An arginine near the end of the target chain, long and positively charged, projects from a helix beside a strand rich in greasy side chains. This site belongs to a putative pre-16S rRNA nuclease from Chlamydia trachomatis serovar L2b, and the binder is a 126-residue nanobody. All structures and binding effects described here come from prediction, not from laboratory tests.

Target sequence: MNIAKQQQAFLGIDYGKKRIGLAFASSPLLIPLPIGNVEARSSLTLTAQALVSIIKERAVTTVVFGNPLPMQKAYASSVQSEIQELAALIQEMTAIEVILWDERLSSAQAERMLKSDCGLNRKQRKNSSDSLAATLILSSFLDSRKLY

Starting nanobody: QVQLQESGGGLVMTGGSLRLSCAVSGRTDSVEIVAWFRQAPGKEREFVSGMNLPFGTTYSADSVKDRFTISRDKTKNTVYLQMNSLKPEDTAVYYCAANGYILVRPSPSGYWYDYWGQGTQVTVSS

The predicted pose of the binder on its target:
């Protein structure tokens, strides 16, 4: 039996300038679940180091970053530039694959779901929506790969 | 669907040059990464060079990085592999591969490529 095919672990990431939502799915079921968030550090290098620690702790084999493209592709944001740089740092610091996955609606969808369904205050919604958005990003990616 | 068609292979002398082409057709707007792999008889398929199309980032195997250059022509939906200073060790079937999601850097693992061409033979003689 091929152990590499049975030991897939995915980390979904919803990046924000202050907070980073996280989700995780691993073999054999590959069910994406929120695992909280982390605070962005004072530099992208320090933020990358914090994420690499989580990658190593959970034996992550693949990172899936949400890629929040603007609705008009001619307009780039500083958040997208930070995502590209952070993803490159993680790729350089680890031997795992890092994917940028389209999430243009995932963060807004997550916040709307929490606002209408949970009665949480703004800070509570923000905390929960980051990890829910990461979960939606990871779920969308895994569905596209038919990995369940 | 995405279809990949390689061309440009052939017989060339040591030290010569060839340019391979990978024509991308079908749902071309869904292709984000294109890479070249090669397989010599009796050996495992190996990564040669790849390009992340939105960012233009390229990555090449150490054995070819000073001799091979990957490039694209957006107007023709075609990716090229310019192979210079060819050696007999470069003899192989060369495959174009692609996928529809962005890898931050083209991966040397074939696992991440969903679409493959049929290959084109490159033979480098002494």
């Amino acid at each position: 039996m091929n152990i590499a095919k049975q030991q897939q672990a995915f980390l979904g990431i919803d990046y924000g300038k202050k907070r980073i939502g996280l989700a995780f799915a691993s073999s054999p079921l590959l069910i994406p679940l929120p695992i909280g968030n982390v605070e962005a550090r004072s530099s992208l290098t320090l933020t990358a180091q914090a994420l690499v620690s989580i990658i190593k702790e959970r034996a992550v084999t693949t990172v899936v970053f949400g890629n929040p493209l603007p609705m008009q592709k001619a307009y780039a944001s500083s958040v997208q530039s930070e995502i590209q740089e952070l993803a490159a740092l993680i790729q350089e610091m680890t031997a795992i694959e890092v994917i940028l996955w389209d999430e243009r609606l995932s963060s807004a969808q997550a916040e709307r779901m929490l606002k209408s369904d949970c009665g949480l205050n703004r800070k509570q919604r923000k905390n929960s929506s980051d990890s829910l958005a990461a979960t939606l990003i990871l779920s969308s990616f895994l569905d596209s790969r038919k990995l369940y | 669907q995405v279809q990949l068609q390689e061309s440009g292979g052939g017989l060339v002398m040591t030290g010569g040059s060839l340019r391979l082409s990978c024509a991308v057709s079908g749902r071309t707007d869904s292709v984000e990464i294109v890479a070249w792999f090669r397989q010599a008889p009796g050996k495992e398929r190996e990564f040669v060079s790849g390009m992340n199309l939105p960012f233009g980032t390229t990555y090449s195997a150490d054995s070819v990085k000073d001799r091979f250059t990957i490039s694209r022509d957006k107007t023709k939906n075609t990716v090229y592999l310019q192979m210079n200073s060819l050696k007999p060790e470069d003899t192989a079937v060369y495959y174009c591969a692609a996928n529809g999601y962005i890898l931050v850097r083209p991966s040397p693992s074939g696992y991440w490529y969903d679409y493959w061409g049929q290959g084109t033979q490159v033979t480098v003689s002494s």

Residues are numbered sequentially along each chain, not by an antibody scheme. CDR1, CDR2 and CDR3 are the nanobody's variable loops. Every replacement is made in the nanobody, and each candidate is compared with the current lead, initially the starting design.

## Candidate 1

Do Tyr101→Leu, Leu103→Tyr and Tyr111→Val leave binding intact? No, they are predicted to impair it severely.

All three lie in CDR3. In the lead, Tyr101 rests against the target's Ile99, Trp101, Phe141 and Arg145, and hydrogen-bonds to that arginine. Leu103 also touches target Ile99, while Tyr111 hydrogen-bonds to target Gln8 and, through backbone, to Arg145. The candidate has no reliable placement, so its contacts are unknown. Losing the broad ring at 101 is one possible cause.

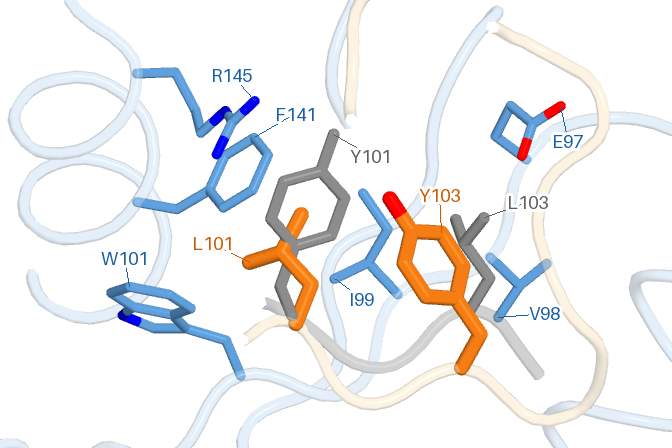
Tyr101→Leu and Leu103→Tyr near target Ile99, Trp101, Phe141 and Arg145, with old side chains gray, new ones orange and target residues blue. The close-ups each come from a single predicted structure, whose polar contacts are dashed; the text counts only contacts that most of the models share.

## Candidate 2

Could Ile102→Leu, Arg105→Tyr and Asp114→Glu strengthen binding? No, they are expected to weaken it greatly.

The lead's Ile102 lies against target Leu100, and their backbones hydrogen-bond. Arg105 leans on target Gln91, and Asp114 forms a salt bridge with target Arg145. Glutamate keeps the charge but reaches farther, while leucine branches differently from isoleucine. Even such modest changes may upset a close fit, though the uncertain complex singles out none.

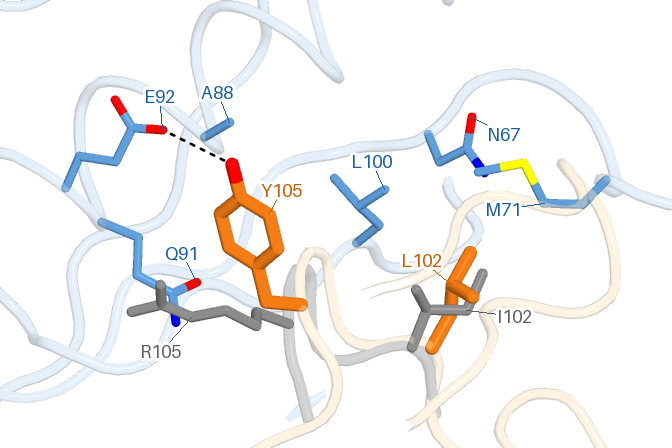
Ile102→Leu and Arg105→Tyr near target Ala88, Gln91 and Leu100.

## Candidate 3

Are Val104→Ile, Arg105→Trp and Tyr111→Phe an upgrade over the current lead? No, they are a steep predicted downgrade.

Val104 nestles among the target's Ala87, Ala88, Val98 and Leu100, with a backbone hydrogen bond to Val98. Isoleucine may crowd that space, and tryptophan puts a bulky ring beside it. Phenylalanine at 111 lacks the hydroxyl that could bond to target Gln8. No dependable arrangement emerges to test these ideas.

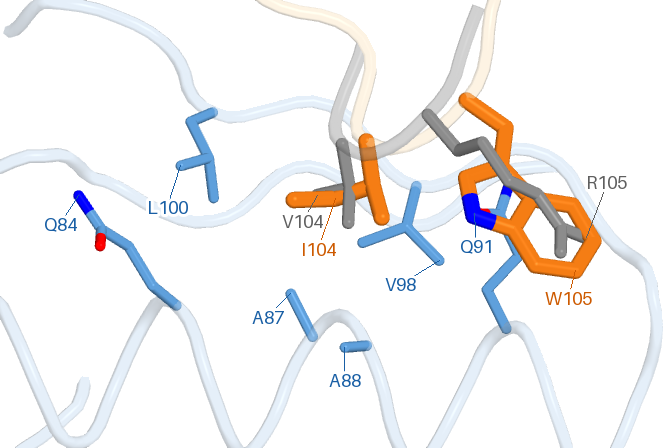
Val104→Ile and Arg105→Trp near target Ala87, Ala88, Gln91, Val98 and Leu100.

## Candidate 4

Could you tell me whether Tyr101→Phe, Val104→Thr and Tyr111→Ile improve affinity? No, predicted affinity drops sharply.

Phenylalanine keeps the ring at 101 but drops the hydroxyl. Threonine resembles valine in shape, yet brings a polar group to the greasy patch around target Val98 and Leu100. Isoleucine removes the ring at 111. The binder's position becomes doubtful, and blame cannot be divided among the three.

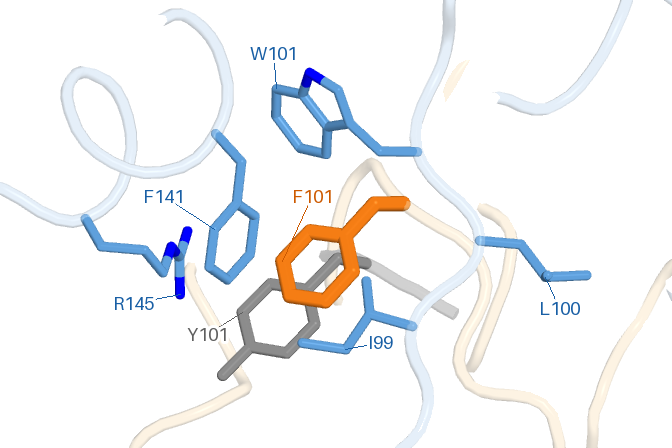
Tyr101→Phe near target Ile99, Trp101, Phe141 and Arg145.

## Candidate 5

Does binding survive Arg105→His, Ser107→Asn and Trp112→Leu? No, it is predicted to suffer badly.

The lead's Trp112 spreads across the target's Thr62, Glu97, Ile99 and Phe141, and Ser107 hydrogen-bonds to the same Glu97. Leucine offers much less surface than tryptophan, and the other replacements alter the side chains facing target Glu97 and Gln91. Reduced coverage could be why no convincing complex appears.

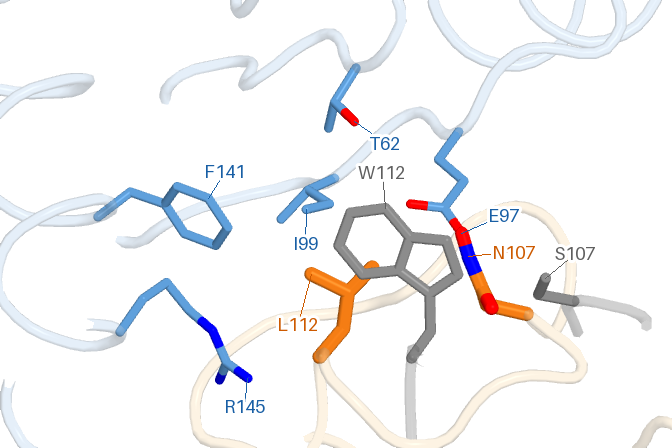
Trp112→Leu and Ser107→Asn near target Thr62, Glu97, Ile99 and Phe141.

## Candidate 6

Might Ile102→Phe, Val104→Met and Asp114→Gln tighten binding? No, they are expected to loosen it greatly.

The backbone bonds from binder 102 and 104 to target Leu100 and Val98 resemble pairing between β-strands. Isoleucine and valine, branched close to the backbone, favor that shape, and larger side chains may disturb it. Neutral glutamine also cannot form the salt bridge to target Arg145. These remain inferences, since the docking is unresolved.

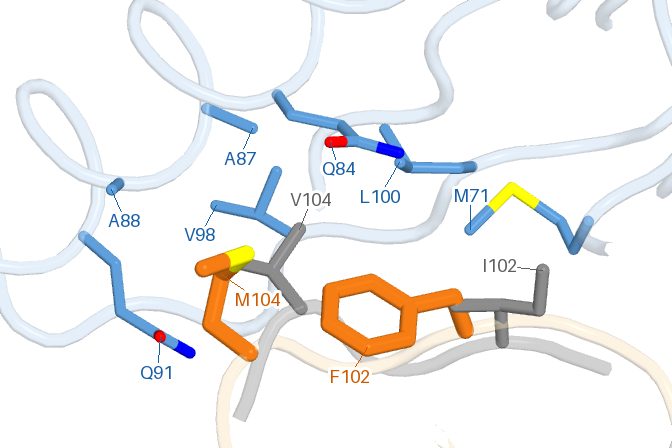
Val104→Met and Ile102→Phe near target Ala87, Ala88, Val98 and Leu100.

## Candidate 7

Is the combination of Phe55→Met, Tyr101→Pro and Asp114→Trp an upgrade? No, it is a major downgrade in predicted binding.

Phe55, in CDR2, touches the target's Gln84 and Leu100, and methionine swaps its ring for a flexible chain. Proline at 101 removes an aromatic face and constrains the backbone, while tryptophan at 114 removes a negative charge. Two partners of target Arg145 thus change together, which may explain why the binder finds no clear seat.

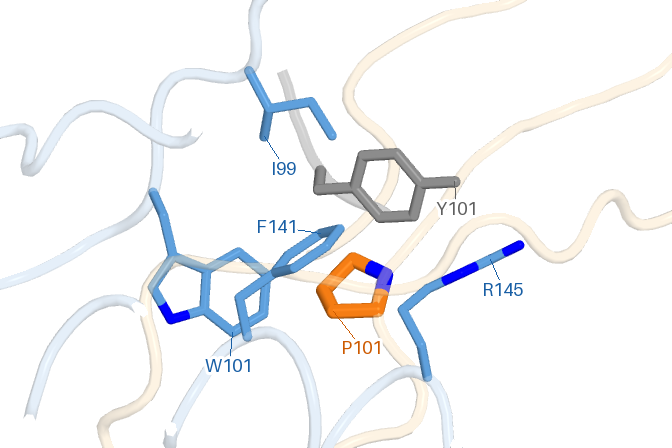
Tyr101→Pro, laid onto the earlier design's pose, near target Ile99, Trp101, Phe141 and Arg145.

## Candidate 8

Would you say that Phe55→Leu, Tyr101→Phe and Ser109→Asn improve affinity? Yes, predicted affinity improves, and this candidate becomes the current lead.

Phe101 keeps the packing against target Ile99, Trp101, Phe141 and Arg145 but loses the hydrogen bond, so the ring seems to matter more than the hydroxyl. This suggests that candidate 4 suffered from its other replacements, or from the combination. Leu55 makes no lasting target contact, and neither does residue 109 before or after. The binder's Tyr111 gains a contact with target Ile3. The contacts do not reveal which replacement brings the improvement.

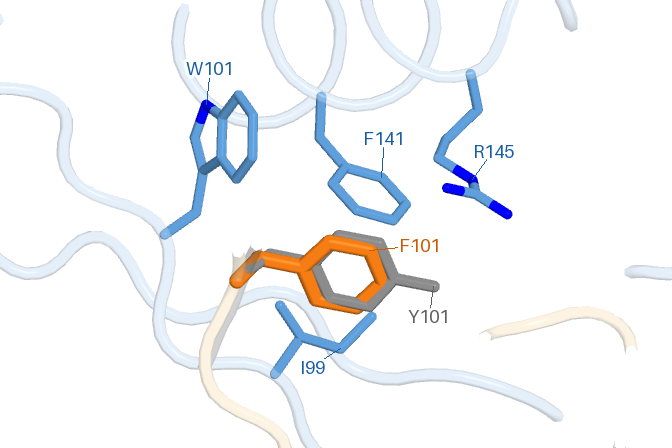
Tyr101→Phe beside target Ile99, Trp101, Phe141 and Arg145.

## Candidate 9

Do Leu103→Phe, Asn109→Tyr and Asp114→Phe preserve binding? No, the prediction is for heavy impairment.

Three rings enter CDR3. One replaces the leucine resting on target Ile99, another takes a position without steady contact, and the third removes the charge paired with target Arg145. Crowding or the lost salt bridge could be responsible, but the modelled complex is too uncertain to say.

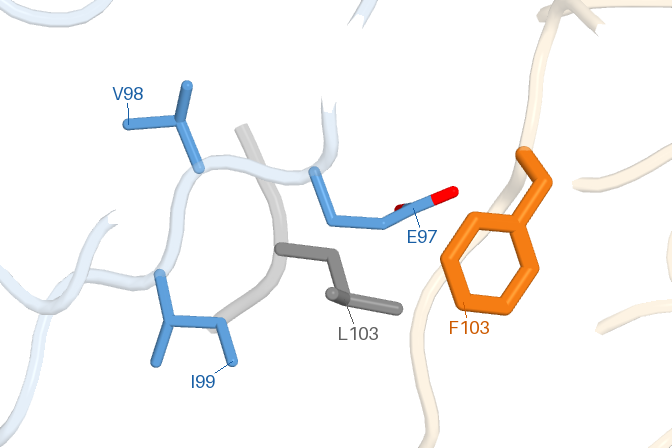
Leu103→Phe, laid onto the earlier design's pose, near target Glu97, Val98 and Ile99.

## Candidate 10

Could Phe101→Leu, Ile102→Val and Trp112→His boost binding? No, they are expected to reduce it drastically.

In the current lead, Trp112 covers the target's Phe10, Thr62, Glu97, Ile99 and Phe141, sharing the last two with Phe101. Both aromatics shrink here, as does the side chain against target Leu100, and histidine is more polar than tryptophan. Thinner hydrophobic packing plausibly leaves the binder without a settled position.

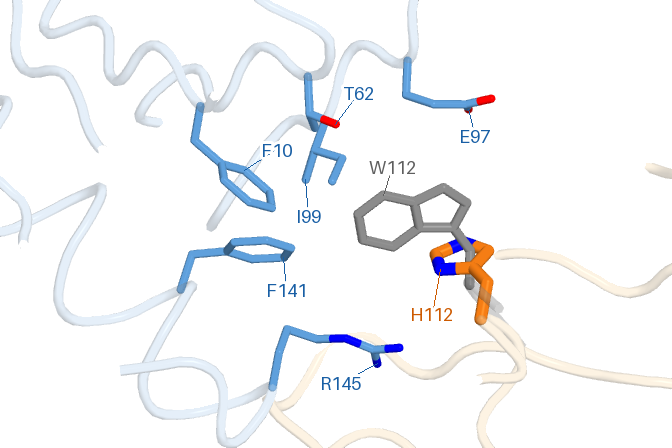
Trp112→His, laid onto the earlier design's pose, near target Phe10, Thr62, Glu97, Ile99 and Phe141.

## Candidate 11

Are Pro54→Ala, Phe101→Tyr and Tyr111→Glu a step up from the current lead? No, they are predicted to be a long step down.

No trustworthy complex results. Tyrosine at 101 was accommodated in the starting design, so suspicion falls more on its companions. Pro54 has no regular target contact but may stiffen CDR2. Glutamate at 111 puts a charge in place of the ring that touches target Ile3.

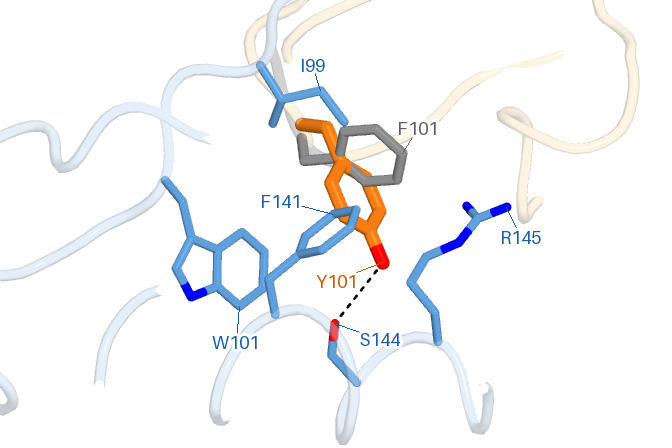
Phe101→Tyr near target Ile99, Trp101, Phe141 and Arg145.

## Candidate 12

Can you tell me whether Ile102→Leu, Pro108→Arg and Tyr111→Phe raise affinity? No, predicted affinity falls steeply.

Pro108 only grazes target Glu97. Arginine might pair with that acid, but it sacrifices proline's rigidity. The other two replacements could in principle keep the backbone bonds to target Leu100 and Arg145, yet the binder cannot be placed with assurance. Each also appeared in an earlier losing candidate, though never alone.

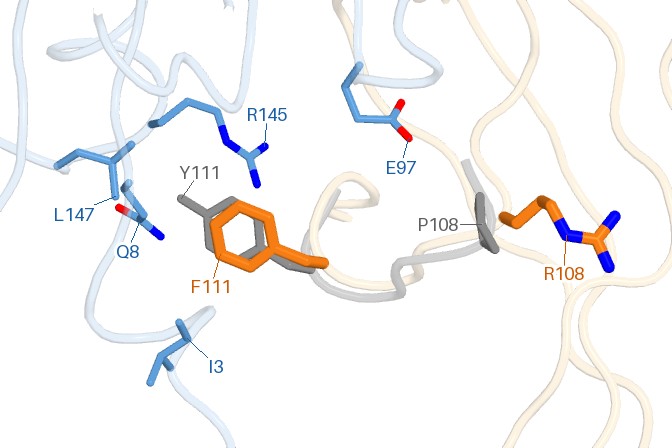
Tyr111→Phe and Pro108→Arg near target Ile3, Gln8, Glu97 and Arg145.

## Candidate 13

Do Phe101→Leu, Leu103→Met and Trp112→Gln leave binding unharmed? No, the predicted damage is severe.

All three original side chains press on target Ile99. The replacements remove two aromatic surfaces and introduce a polar amide, probably making a poorer cover for this greasy residue and target Phe141. The new contacts cannot be read reliably, but the result echoes candidate 10.

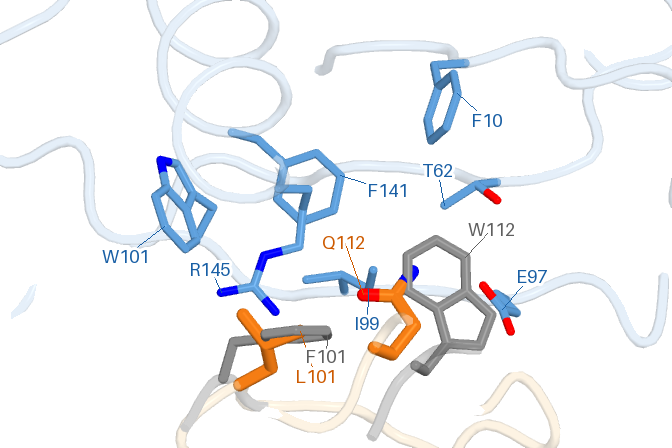
Trp112→Gln and Phe101→Leu near target Phe10, Ile99, Trp101 and Phe141.

## Candidate 14

Might Ser107→Asp, Tyr111→Arg and Trp112→Asp enhance binding? No, they are expected to diminish it greatly.

Ser107 and Trp112 both meet target Glu97, so two aspartates risk repelling it. Arginine at 111 likewise brings a positive charge near target Arg145. Like charges and the loss of two rings offer plausible reasons why no credible binding arrangement is found.

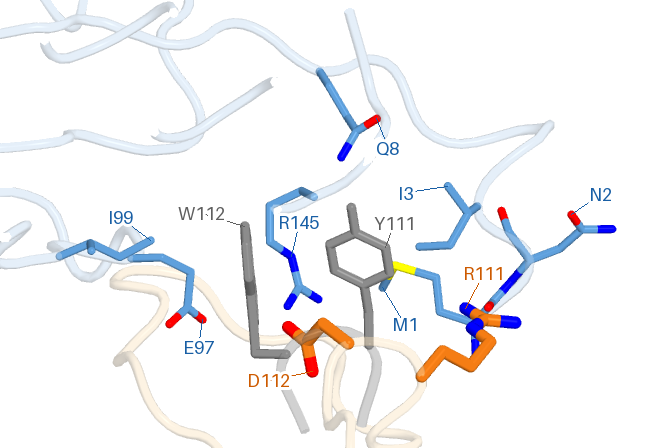
Trp112→Asp and Tyr111→Arg, laid onto the earlier design's pose, near target Ile3, Glu97, Ile99 and Arg145.

## Candidate 15

Do Ile102→Met, Leu103→Ile and Arg105→Ser amount to an upgrade? No, they amount to a large predicted downgrade.

Positions 102 and 103 stay hydrophobic but change shape where the lead meets target Leu100 and Ile99. Serine is probably too short to lean on target Gln91 as arginine does. The binder's placement is again unclear, hinting that greasiness alone does not secure this stretch.

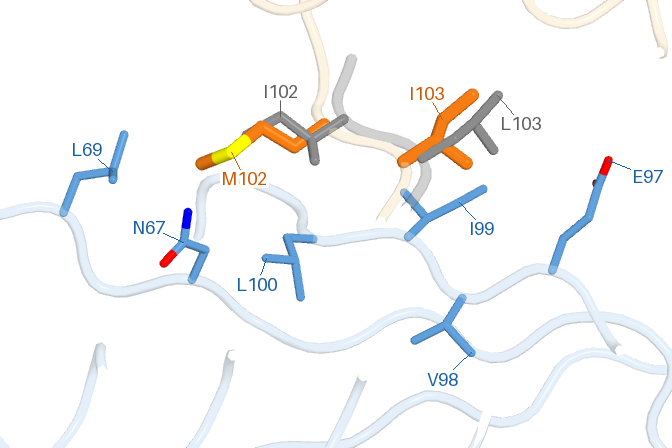
Ile102→Met and Leu103→Ile near target Val98, Ile99 and Leu100.

## Candidate 16

Would you tell me whether Glu32→Asp, Ile33→Thr and Leu53→Ile improve affinity? Yes, predicted affinity rises, making this the current lead.

Positions 32 and 33 lie in CDR1 and 53 in CDR2, and none steadily touches the target before or after. Elsewhere, the binder's Leu55 settles against target Gln84, while Val104 loses a contact with target Gln91 and Tyr111 loses its contact with target Ile3. These shifts do not clearly explain the gain, which may come indirectly from loop shape.

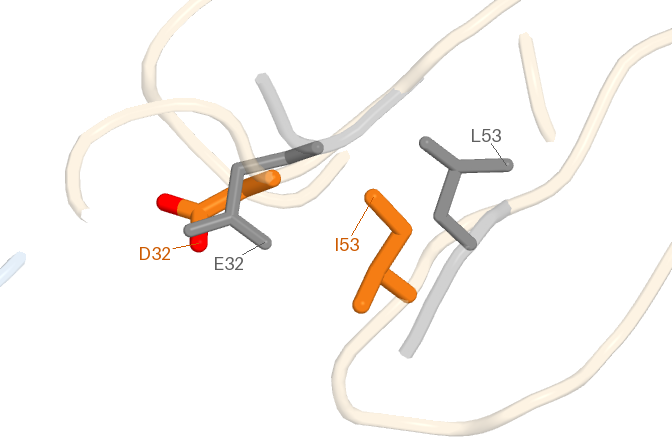
Glu32→Asp and Leu53→Ile, with no target residue close enough to be drawn.

## What the target wants

Candidate 16 is the best design overall, with a confidently modelled interface and far better predicted binding than the start. It carries Glu32→Asp, Ile33→Thr, Leu53→Ile, Phe55→Leu, Tyr101→Phe and Ser109→Asn.

Final nanobody: QVQLQESGGGLVMTGGSLRLSCAVSGRTDSVDTVAWFRQAPGKEREFVSGMNIPLGTTYSADSVKDRFTISRDKTKNTVYLQMNSLKPEDTAVYYCAANGFILVRPSPNGYWYDYWGQGTQVTVSS

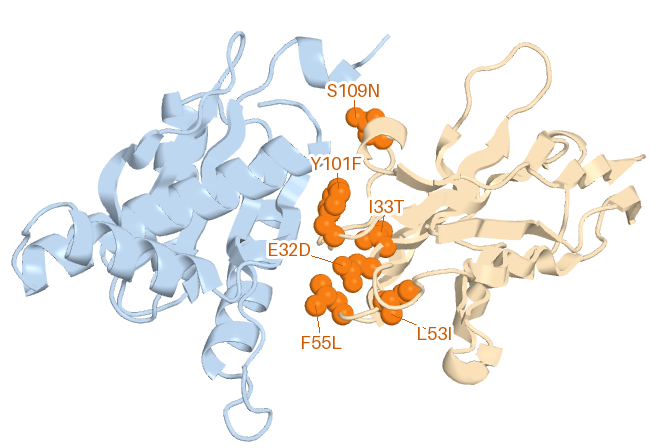
The final complex, with the target pale blue, the binder pale orange and side chains that differ from the start as orange spheres.

The predictions favor a CDR3 that pairs with the target's strand at Val98 and Leu100, using compact, branched Ile102 and Val104, with Leu103 on target Ile99. They favor an aromatic ring at binder 101, which needs no hydroxyl, and a broad tryptophan at 112, together covering target Ile99 and Phe141. Around this core, the favored design keeps the binder's Arg105 on target Gln91, small polar Ser107 at target Glu97, and Leu55 on target Gln84. Target Arg145 is met by the binder's Phe101 ring, Tyr111's backbone bond and Asp114's negative charge.

The predictions discourage shrinking the core aromatics, reshaping binder residues 102 to 104, removing the salt bridge, or placing like charges beside target Glu97 and Arg145. Because replacements always came in groups, these cautions are inferences. Apart from Tyr101→Phe, the changes carried forward lie at the edge of the interface or away from it.